Engineer: What is the target, and what do we start from?

Analyst: The target is a GIY-YIG nuclease family protein from Deinococcus, possibly one domain of it. The binder is a 92-residue helical minibinder. The structures and the outcomes we discuss are all computed by a prediction model; nothing has been measured.

Engineer: These are the two sequences, each numbered from one along its own chain.
Target: MTQKYKGFTPVMGIWIIRNHKNGKVLLGANEHVQGKLNAHQFQLKMGSHMVKALQQDWNAQSPEDFTFEVLDVLEPDPAKGEHYDYRDDLKDLEALWLEQLQPYEPVGYHRKRK
Starting binder: QTREEVKEEFQKIAGKRYSEITSEFLFEQFIKIIRIFKENSGGSVADLSSEEEREKFFELLSSEQKVVFRMIERFLFRRHPALYRRIIEVLQ

Folding the sequences together gives this model.
Amino acid sequence: MTQKYKGFTPVMGIWIIRNHKNGKVLLGANEHVQGKLNAHQFQLKMGSHMVKALQQDWNAQSPEDFTFEVLDVLEPDPAKGEHYDYRDDLKDLEALWLEQLQPYEPVGYHRKRK
Amino acid sequence: QTREEVKEEFQKIAGKRYSEITSEFLFEQFIKIIRIFKENSGGSVADLSSEEEREKFFELLSSEQKVVFRMIERFLFRRHPALYRRIIEVLQ
């Protein structure tokens, strides 16, 4: 049995970064959550992450304090063509997790709107 | 038809798109949304497939419930109106 295609298929869904020392999280939607998590790790290691509070904590803590996880998945609809746009579905799922976790400053890494 | 039977059917449909945990949460919240609409409509629930009826009751929902309702609108009201009606019948 081969699994080569399973390992190369992008997973759509919600990624999450958890700081286990303070309980703060950052989450978001992406059409390729594994790629997004890899990009986050690279940016934190380079000192260039856009979320300043997360970068500050990363610089002050051990990398072992943080996890980079797939929080939830969105399955493509087999009835839809290859060009179907899942951005609205991803936006809905992201909004659901934001409501559930409320990860806004000061208890999370997200900024509240105005 | 029982609540458990409609829950299983809902979760099979939602599970084609969402995780098991998310599908279960969506069903639980949908039941709560229907009860809110029923309580505010004199004991019966308006046809949620109608945009006019959705606007009428949508502002009664919490922010989380509004997100859930929009998700259900996308996969259930448009594609599976018979399941919607069966859920309402089970709650009456």

Engineer: What does the target's site look like?

Analyst: It has two parts. One is a stretch from Asp72 to Lys80, mostly loop, with Glu75 and Asp77 in it. The other is a helix from Asp88 to Gln100. That helix carries acidic residues, Asp88, Asp89, Asp92 and Glu99, alongside greasy ones, Leu93, Ala95, Leu96 and Trp97. Lys79 and Lys80 add some positive charge at the end of the loop.

Engineer: Trial 1 makes two substitutions in the starting binder: Lys32Asn on the second helix and Glu64Leu on the fourth. What happens?

Analyst: The pair is expected to enhance affinity, so both substitutions carry forward into the current lead. The binder's Glu64 lies against the target's Glu99, and Leu64 keeps that contact. Position 32 has no steady target contact before or after. The binder's Ser63 loses its hydrogen bond to Glu99, yet the prediction still improves. A likely reason is that leucine removes a negative charge sitting beside another negative charge.

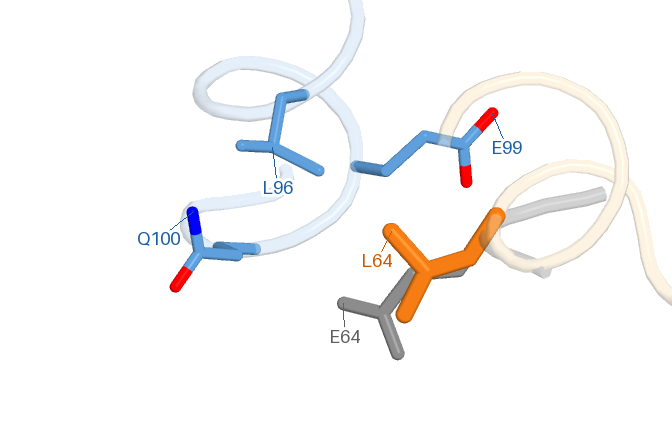
Close-up of Glu64Leu, with the old side chain in gray, the new one in orange and the target's Leu96, Glu99 and Gln100 in blue. Throughout, dashed lines are the polar contacts of just the one model drawn; the description keeps to bonds found in a majority of the models.

Engineer: Trial 2 combines Thr22Met on the second helix, Phe57Tyr on the third and Val67Ala on the fourth. How does it compare with the current lead?

Analyst: Predicted binding is much weaker, and the lead stays as it was. In the lead, Thr22 hydrogen-bonds to the target's Asp72, Val67 rests on Asp92, Ala95 and Leu96, and Phe57 has no steady contact. The model finds no trustworthy placement for the variant, so its new contacts can't be read. Methionine can't replace threonine's hydrogen bond, which may contribute, but the three changes aren't separated here.

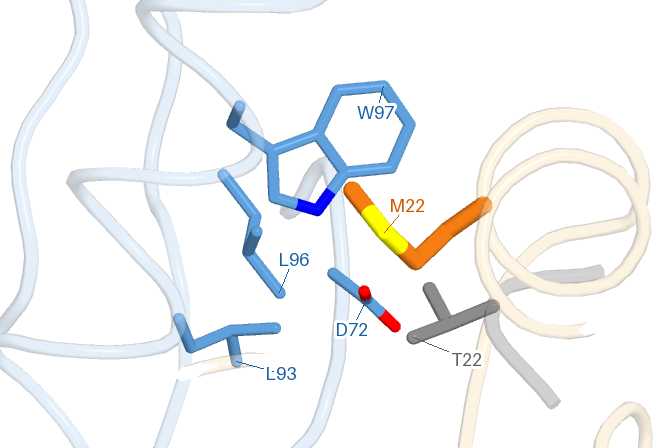
Close-up of Thr22Met, with the target's Asp72, Leu93, Leu96 and Trp97.

Engineer: Trial 3 changes three polar positions: Arg17Asn at the first helix, Ser19Lys in the loop after it, and Arg74His on the fourth helix. What does the model say?

Analyst: It is expected to hurt, and badly; none of the three is kept. Arg17 starts with salt bridges to the target's Asp77 and Asp89 and packing on Leu74. Asn17 keeps the backbone pairing with Glu75 and adds a side-chain hydrogen bond to that residue's backbone, but the salt bridges go. Lys19 rests against Asp72 where Ser19 had hydrogen-bonded to it. His74 keeps only a hydrogen bond to Asp92, in place of salt bridges to Asp89 and Asp92. New hydrogen bonds from Ser63 to Glu99 and from Arg79 to Tyr84 don't make up the difference. The loss of positive charge at 17 and 74, facing an acidic surface, is the likeliest reason.

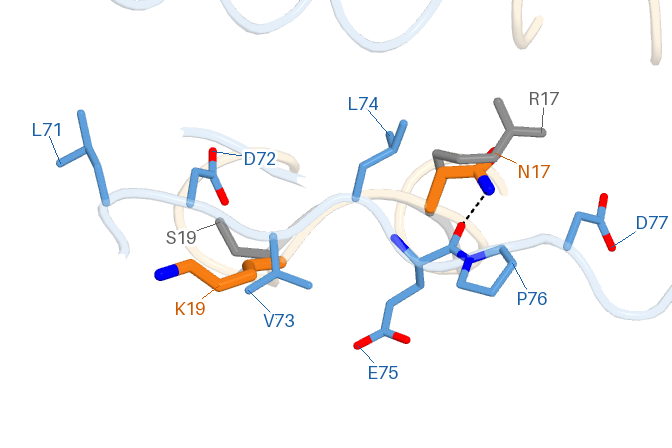
Close-up of Arg17Asn and Ser19Lys, with the target's Leu71, Asp72, Val73, Leu74, Glu75, Pro76 and Asp77.

Engineer: Trial 4 brings Val67Ala back, this time with Phe25Tyr on the second helix and Ser41Gly in a loop. Where does that land?

Analyst: Predicted binding is stronger, and all three substitutions join the current lead. Tyr25 keeps Phe25's contacts with the target's Leu96 and Gln100, and position 41 touches nothing steadily. Ala67 still meets Asp92 but gives up Ala95 and Leu96, while the binder's Leu64 now reaches Leu96. Arg17 shifts from Leu74 toward Pro76 and Asp77 and loses its salt bridge to Asp89, and Tyr18 leaves Leu93. These mixed gains and losses don't clearly explain the improvement. The result does show that alanine at 67 can sit in a better design, which makes it a less likely culprit in trial 2.

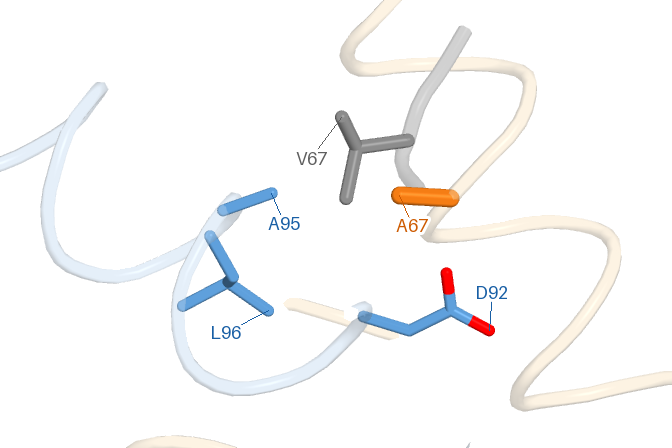
Close-up of Val67Ala, with the target's Asp92, Ala95 and Leu96.

Engineer: Trial 5 returns to the same three positions as trial 3, with Arg17Asn, Ser19Glu and Arg74Lys. And the outcome?

Analyst: This set is expected to reduce affinity sharply, so the lead is unchanged. Arg17 has been pairing with the target's Asp77, Ser19 hydrogen-bonding to Asp72, and Arg74 bridging Asp89 and Asp92. The variant's pose is too uncertain to show what replaces them. Glu19 would put a negative charge next to Asp72, a plausible source of repulsion, though the blame can't be divided among the three.

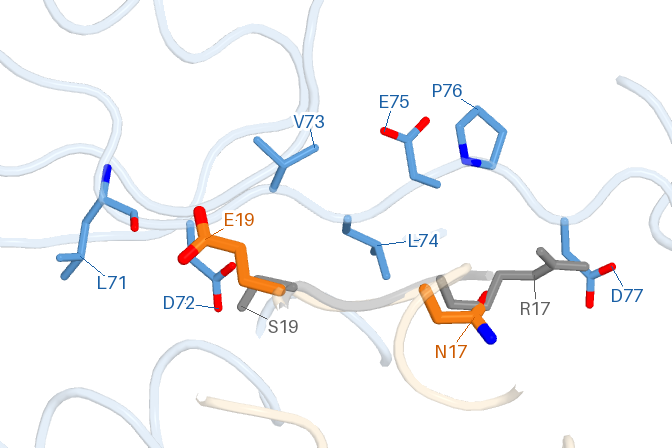
Close-up of Arg17Asn and Ser19Glu laid onto the earlier design's pose, with the target's Leu71, Asp72, Val73, Leu74, Glu75, Pro76 and Asp77.

Engineer: Trial 6 keeps the positive charges but swaps the residue type: Arg17Lys, and Arg79Lys in the loop after the fourth helix. Does charge alone suffice?

Analyst: Not in this pairing: predicted binding is far weaker, and both arginines stay. In the lead, each forms a salt bridge with the target's Asp77, and Arg79 also sits near the like-charged Lys80. Once both are lysine, the model no longer commits to a pose. Lysine keeps the charge but has fewer hydrogen-bonding groups than arginine, which may matter here.

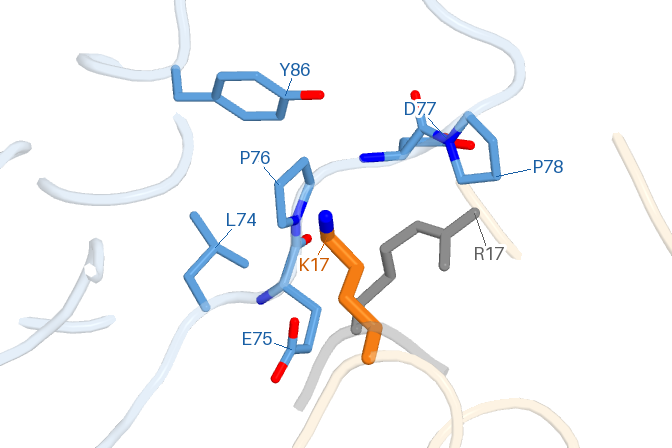
Close-up of Arg17Lys laid onto the earlier design's pose, with the target's Leu74, Glu75, Pro76, Asp77, Pro78 and Tyr86.

Engineer: Trial 7 puts greasy residues at two positions, Tyr25Ile and Arg74Leu. What follows?

Analyst: The combination is expected to hurt a great deal, and neither change is adopted. Tyr25 packs on the target's Leu96 and Gln100; Arg74 holds salt bridges to Asp89 and Asp92. No dependable arrangement emerges for the variant. Leucine can't form salt bridges, so Arg74Leu is the more suspect half, but this trial alone doesn't settle it.

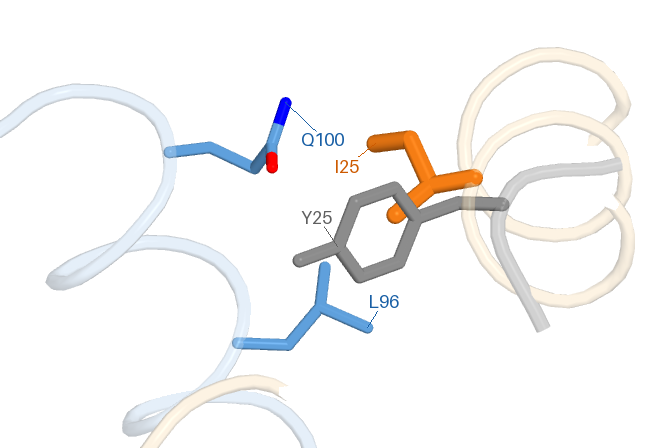
Close-up of Tyr25Ile, with the target's Leu96 and Gln100.

Engineer: Trial 8 is broader: Lys16Trp on the first helix, Ser19Ala, Arg74Met and Arg79Asp. How does it fare?

Analyst: Predicted binding drops steeply, and the lead holds. Lys16 only grazes the target's Glu75, but the other three all make polar contacts: Ser19 with Asp72, Arg74 with Asp89 and Asp92, and Arg79 with Asp77. The variant's own contacts can't be resolved. Arg79Asp sets a negative charge against Asp77, and that probably adds to the damage.

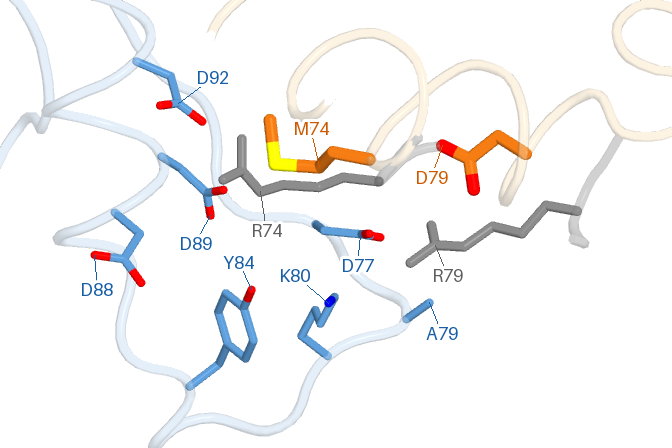
Close-up of Arg74Met and Arg79Asp, with the target's Asp77, Ala79, Lys80, Tyr84, Asp88, Asp89 and Asp92.

Engineer: Trial 9 has Ser19Lys again, with Thr22Asn and Leu64His. What is predicted?

Analyst: A large loss of affinity is expected, so nothing carries over. Ser19 and Thr22 both hydrogen-bond to the target's Asp72, and Leu64 packs on Leu96 and Glu99. With all three replaced, the predicted complex is no longer well defined. Histidine is more polar than leucine and probably suits Leu96 less well, but the other two changes could matter just as much.

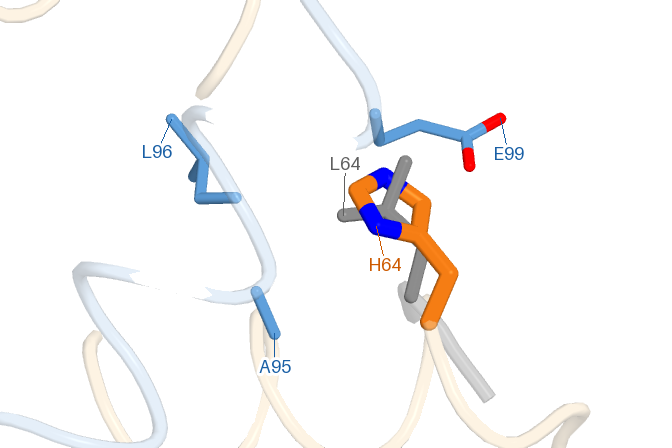
Close-up of Leu64His, with the target's Ala95, Leu96 and Glu99.

Engineer: Trial 10 pairs Ile21Leu on the second helix with Arg70Val on the fourth. Your reading?

Analyst: The pair is expected to reduce affinity by a wide margin, and the lead stands. Ile21 makes only slight contact with the target's Trp97, and leucine is a close relative. Arg70 both packs on Asp92 and forms a salt bridge with it. The variant gives no reliable pose to compare. Valine has no charge to offer Asp92, so Arg70Val is the likelier cause.

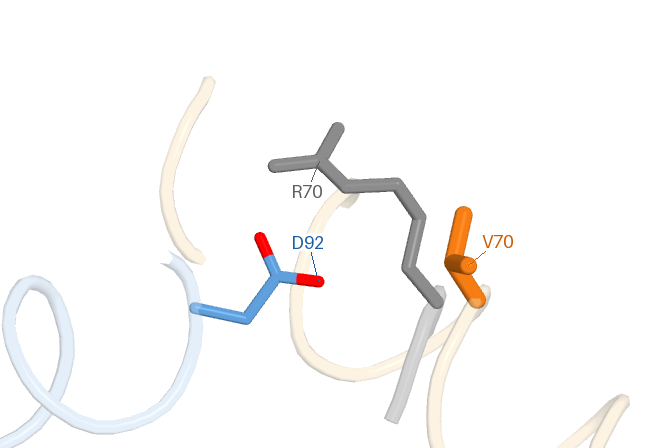
Close-up of Arg70Val laid onto the earlier design's pose, with the target's Asp92.

Engineer: Trial 11 tries Arg17Leu, Tyr25Met and Arg79Lys together. Does that change the picture?

Analyst: Predicted binding is much weaker, and the lead doesn't move, but this time the contacts are visible. Met25 still packs on the target's Leu96 and Gln100 and adds Trp97. Lys79 keeps the salt bridge to Asp77. Leu17 retains only the backbone pairing with Glu75, and the binder's Arg70 no longer packs on Asp92. The clearest loss is at 17, where an uncharged leucine can't pair with Asp77.

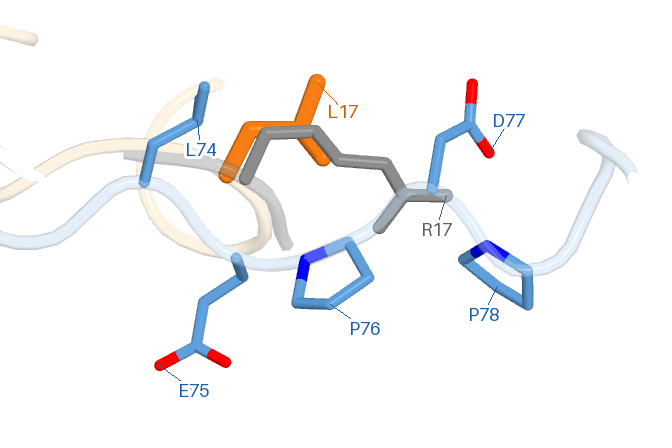
Close-up of Arg17Leu, with the target's Leu74, Glu75, Pro76, Asp77 and Pro78.

Engineer: Trial 12 has four substitutions: Arg17Glu, Leu26Gln on the second helix, and Met71His and Arg74Leu on the fourth. What comes out?

Analyst: It is expected to hurt severely, and all four are dropped. Arg17 and Arg74 supply salt bridges to the target's acidic residues, Met71 packs on Asp92, Leu93 and Leu96, and Leu26 only brushes Leu96. The model offers no firm pose for the variant. Glu17 would face Asp77 with the same charge, a probable contributor among several.

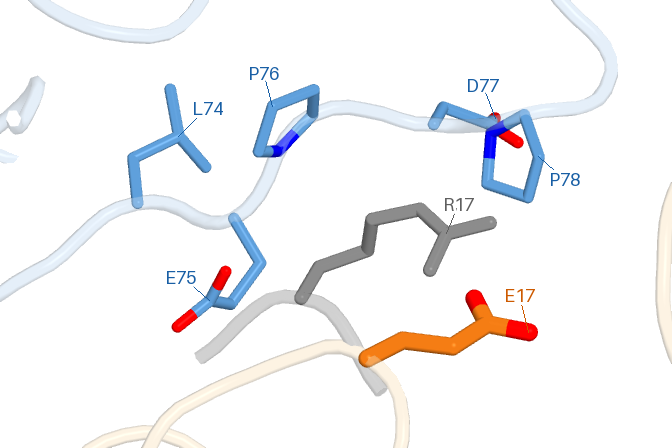
Close-up of Arg17Glu laid onto the earlier design's pose, with the target's Leu74, Glu75, Pro76, Asp77 and Pro78.

Engineer: Trial 13 combines Thr22Leu, Ala67Val, Met71Leu and Arg79His. Position 67 goes back to its original residue. What then?

Analyst: Predicted binding falls heavily, and the lead is kept. Thr22 loses its means of hydrogen-bonding to the target's Asp72, since leucine's side chain is nonpolar; that is one likely reason. Met71 had been packing on Asp92, Leu93 and Leu96, Ala67 on Asp92, and Arg79 pairing with Asp77. Their replacements can't be judged individually, because the variant's placement is unclear.

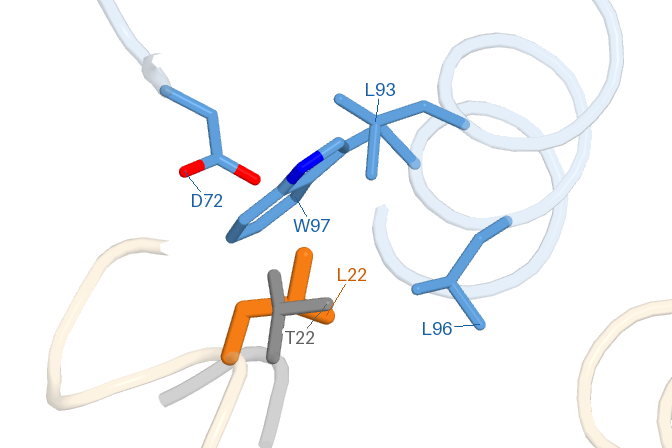
Close-up of Thr22Leu, with the target's Asp72, Leu93, Leu96 and Trp97.

Engineer: Trial 14 brings back Tyr25Ile, now with Ser63Lys, Leu64Phe and Arg78Asp, the last in the loop after the fourth helix. How does it rank?

Analyst: This set is expected to help, and all four substitutions enter the current lead. Ile25 keeps the contacts with the target's Leu96 and Gln100, and Phe64 keeps those with Leu96 and Glu99. Positions 63 and 78 have no steady target contact before or after. The listed contacts are unchanged, so they don't explain the gain. Still, isoleucine at 25 is evidently compatible with a better design, which points suspicion for trial 7 toward Arg74Leu.

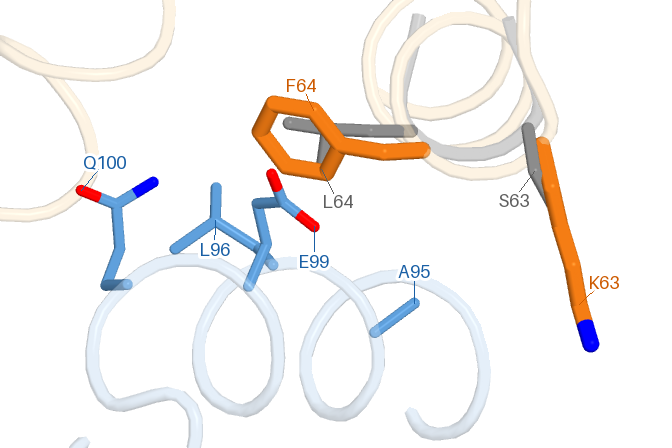
Close-up of Leu64Phe and Ser63Lys, with the target's Ala95, Leu96, Glu99 and Gln100.

Engineer: Trial 15 changes two neighbors on the fourth helix, Met71Glu and Arg74Ile. What is the effect?

Analyst: Predicted binding is far weaker, and the lead is untouched. Met71 packs on the target's Asp92, Leu93 and Leu96, while Arg74 bridges Asp89 and Asp92. No convincing pose remains after the change. The pair takes away a positive charge and adds a negative one near acidic residues, which probably accounts for much of the loss.

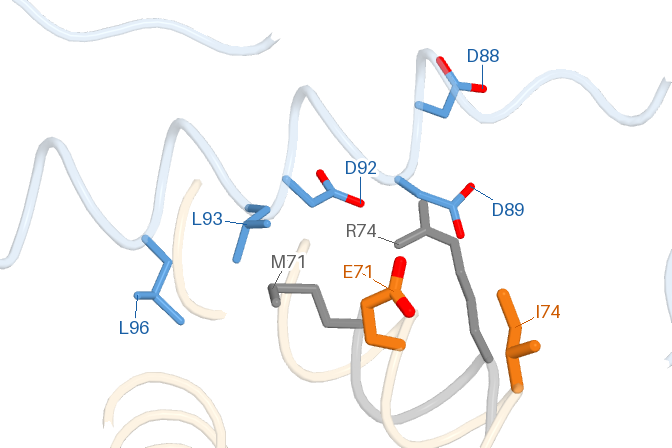
Close-up of Met71Glu and Arg74Ile laid onto the earlier design's pose, with the target's Asp88, Asp89, Asp92, Leu93 and Leu96.

Engineer: Trial 16 uses Thr22Met, Phe64Glu, Arg79Glu and Ile87Met, the last on the fifth helix. Where does it end up?

Analyst: It is expected to reduce affinity greatly, so the lead remains. Met22 gains packing on the target's Leu93, Leu96 and Trp97 but gives up the hydrogen bond to Asp72. The binder's Val68 also picks up Leu96, and position 87 touches nothing steadily. Against that, Glu64 sits beside Glu99 and Glu79 beside Asp77. Those two like-charge pairs are the likeliest reason, though Thr22Met isn't cleared.

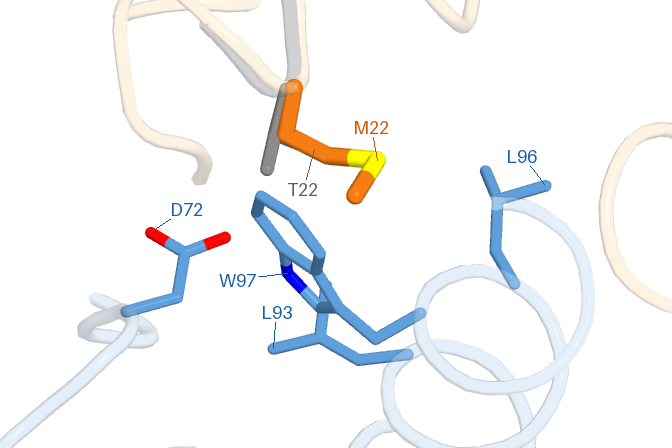
Close-up of Thr22Met, with the target's Asp72, Leu93, Leu96 and Trp97.

Engineer: Which design stands at the end?

Analyst: The lead from trial 14, which combines the substitutions of trials 1, 4 and 14. Its predicted binding is far stronger than the starting design's, and its modelled interface is confident.
Final binder: QTREEVKEEFQKIAGKRYSEITSEILFEQFINIIRIFKENGGGSVADLSSEEEREKFFELLSKFQKAVFRMIERFLFDRHPALYRRIIEVLQ

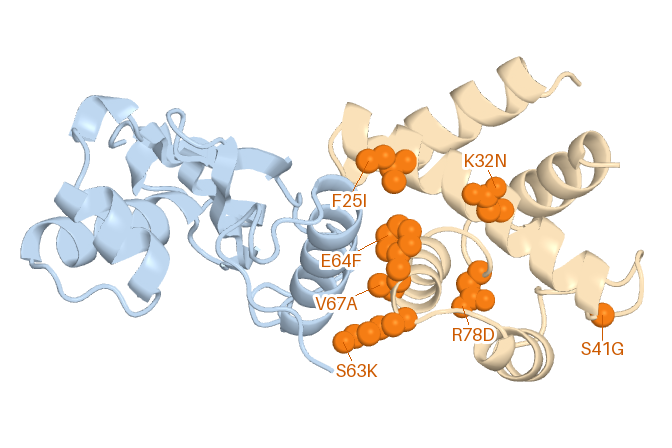
The whole final complex, with the target in pale blue, the binder in pale orange and the side chains that differ from the start as orange spheres.

Engineer: So what does this target want from a binder?

Analyst: The predictions favor positive charge against its acidic patches. Arg17 and Arg79 serve Asp77, Arg70 serves Asp92, and Arg74 serves Asp89 and Asp92. Every set that replaces any of these is predicted to be much worse, including sets with lysine at 17, 74 or 79. Lys79 does keep its salt bridge, so that position may be more forgiving.

Beside Asp72, the predictions favor small side chains that can hydrogen-bond: Ser19 and Thr22. Every set that alters either one does badly, though always with other changes present.

Against the greasy face around Leu96, they favor nonpolar side chains. Position 25 accepts phenylalanine, tyrosine or isoleucine, and position 64 accepts leucine or phenylalanine. Met71 is best left alone, and alanine works at 67.

What to avoid is acidic side chains facing Asp72, Asp77, Asp92 or Glu99, and greasy replacements for the arginines. Since no substitution is tested by itself, these remain well-supported leanings rather than proven rules for single residues.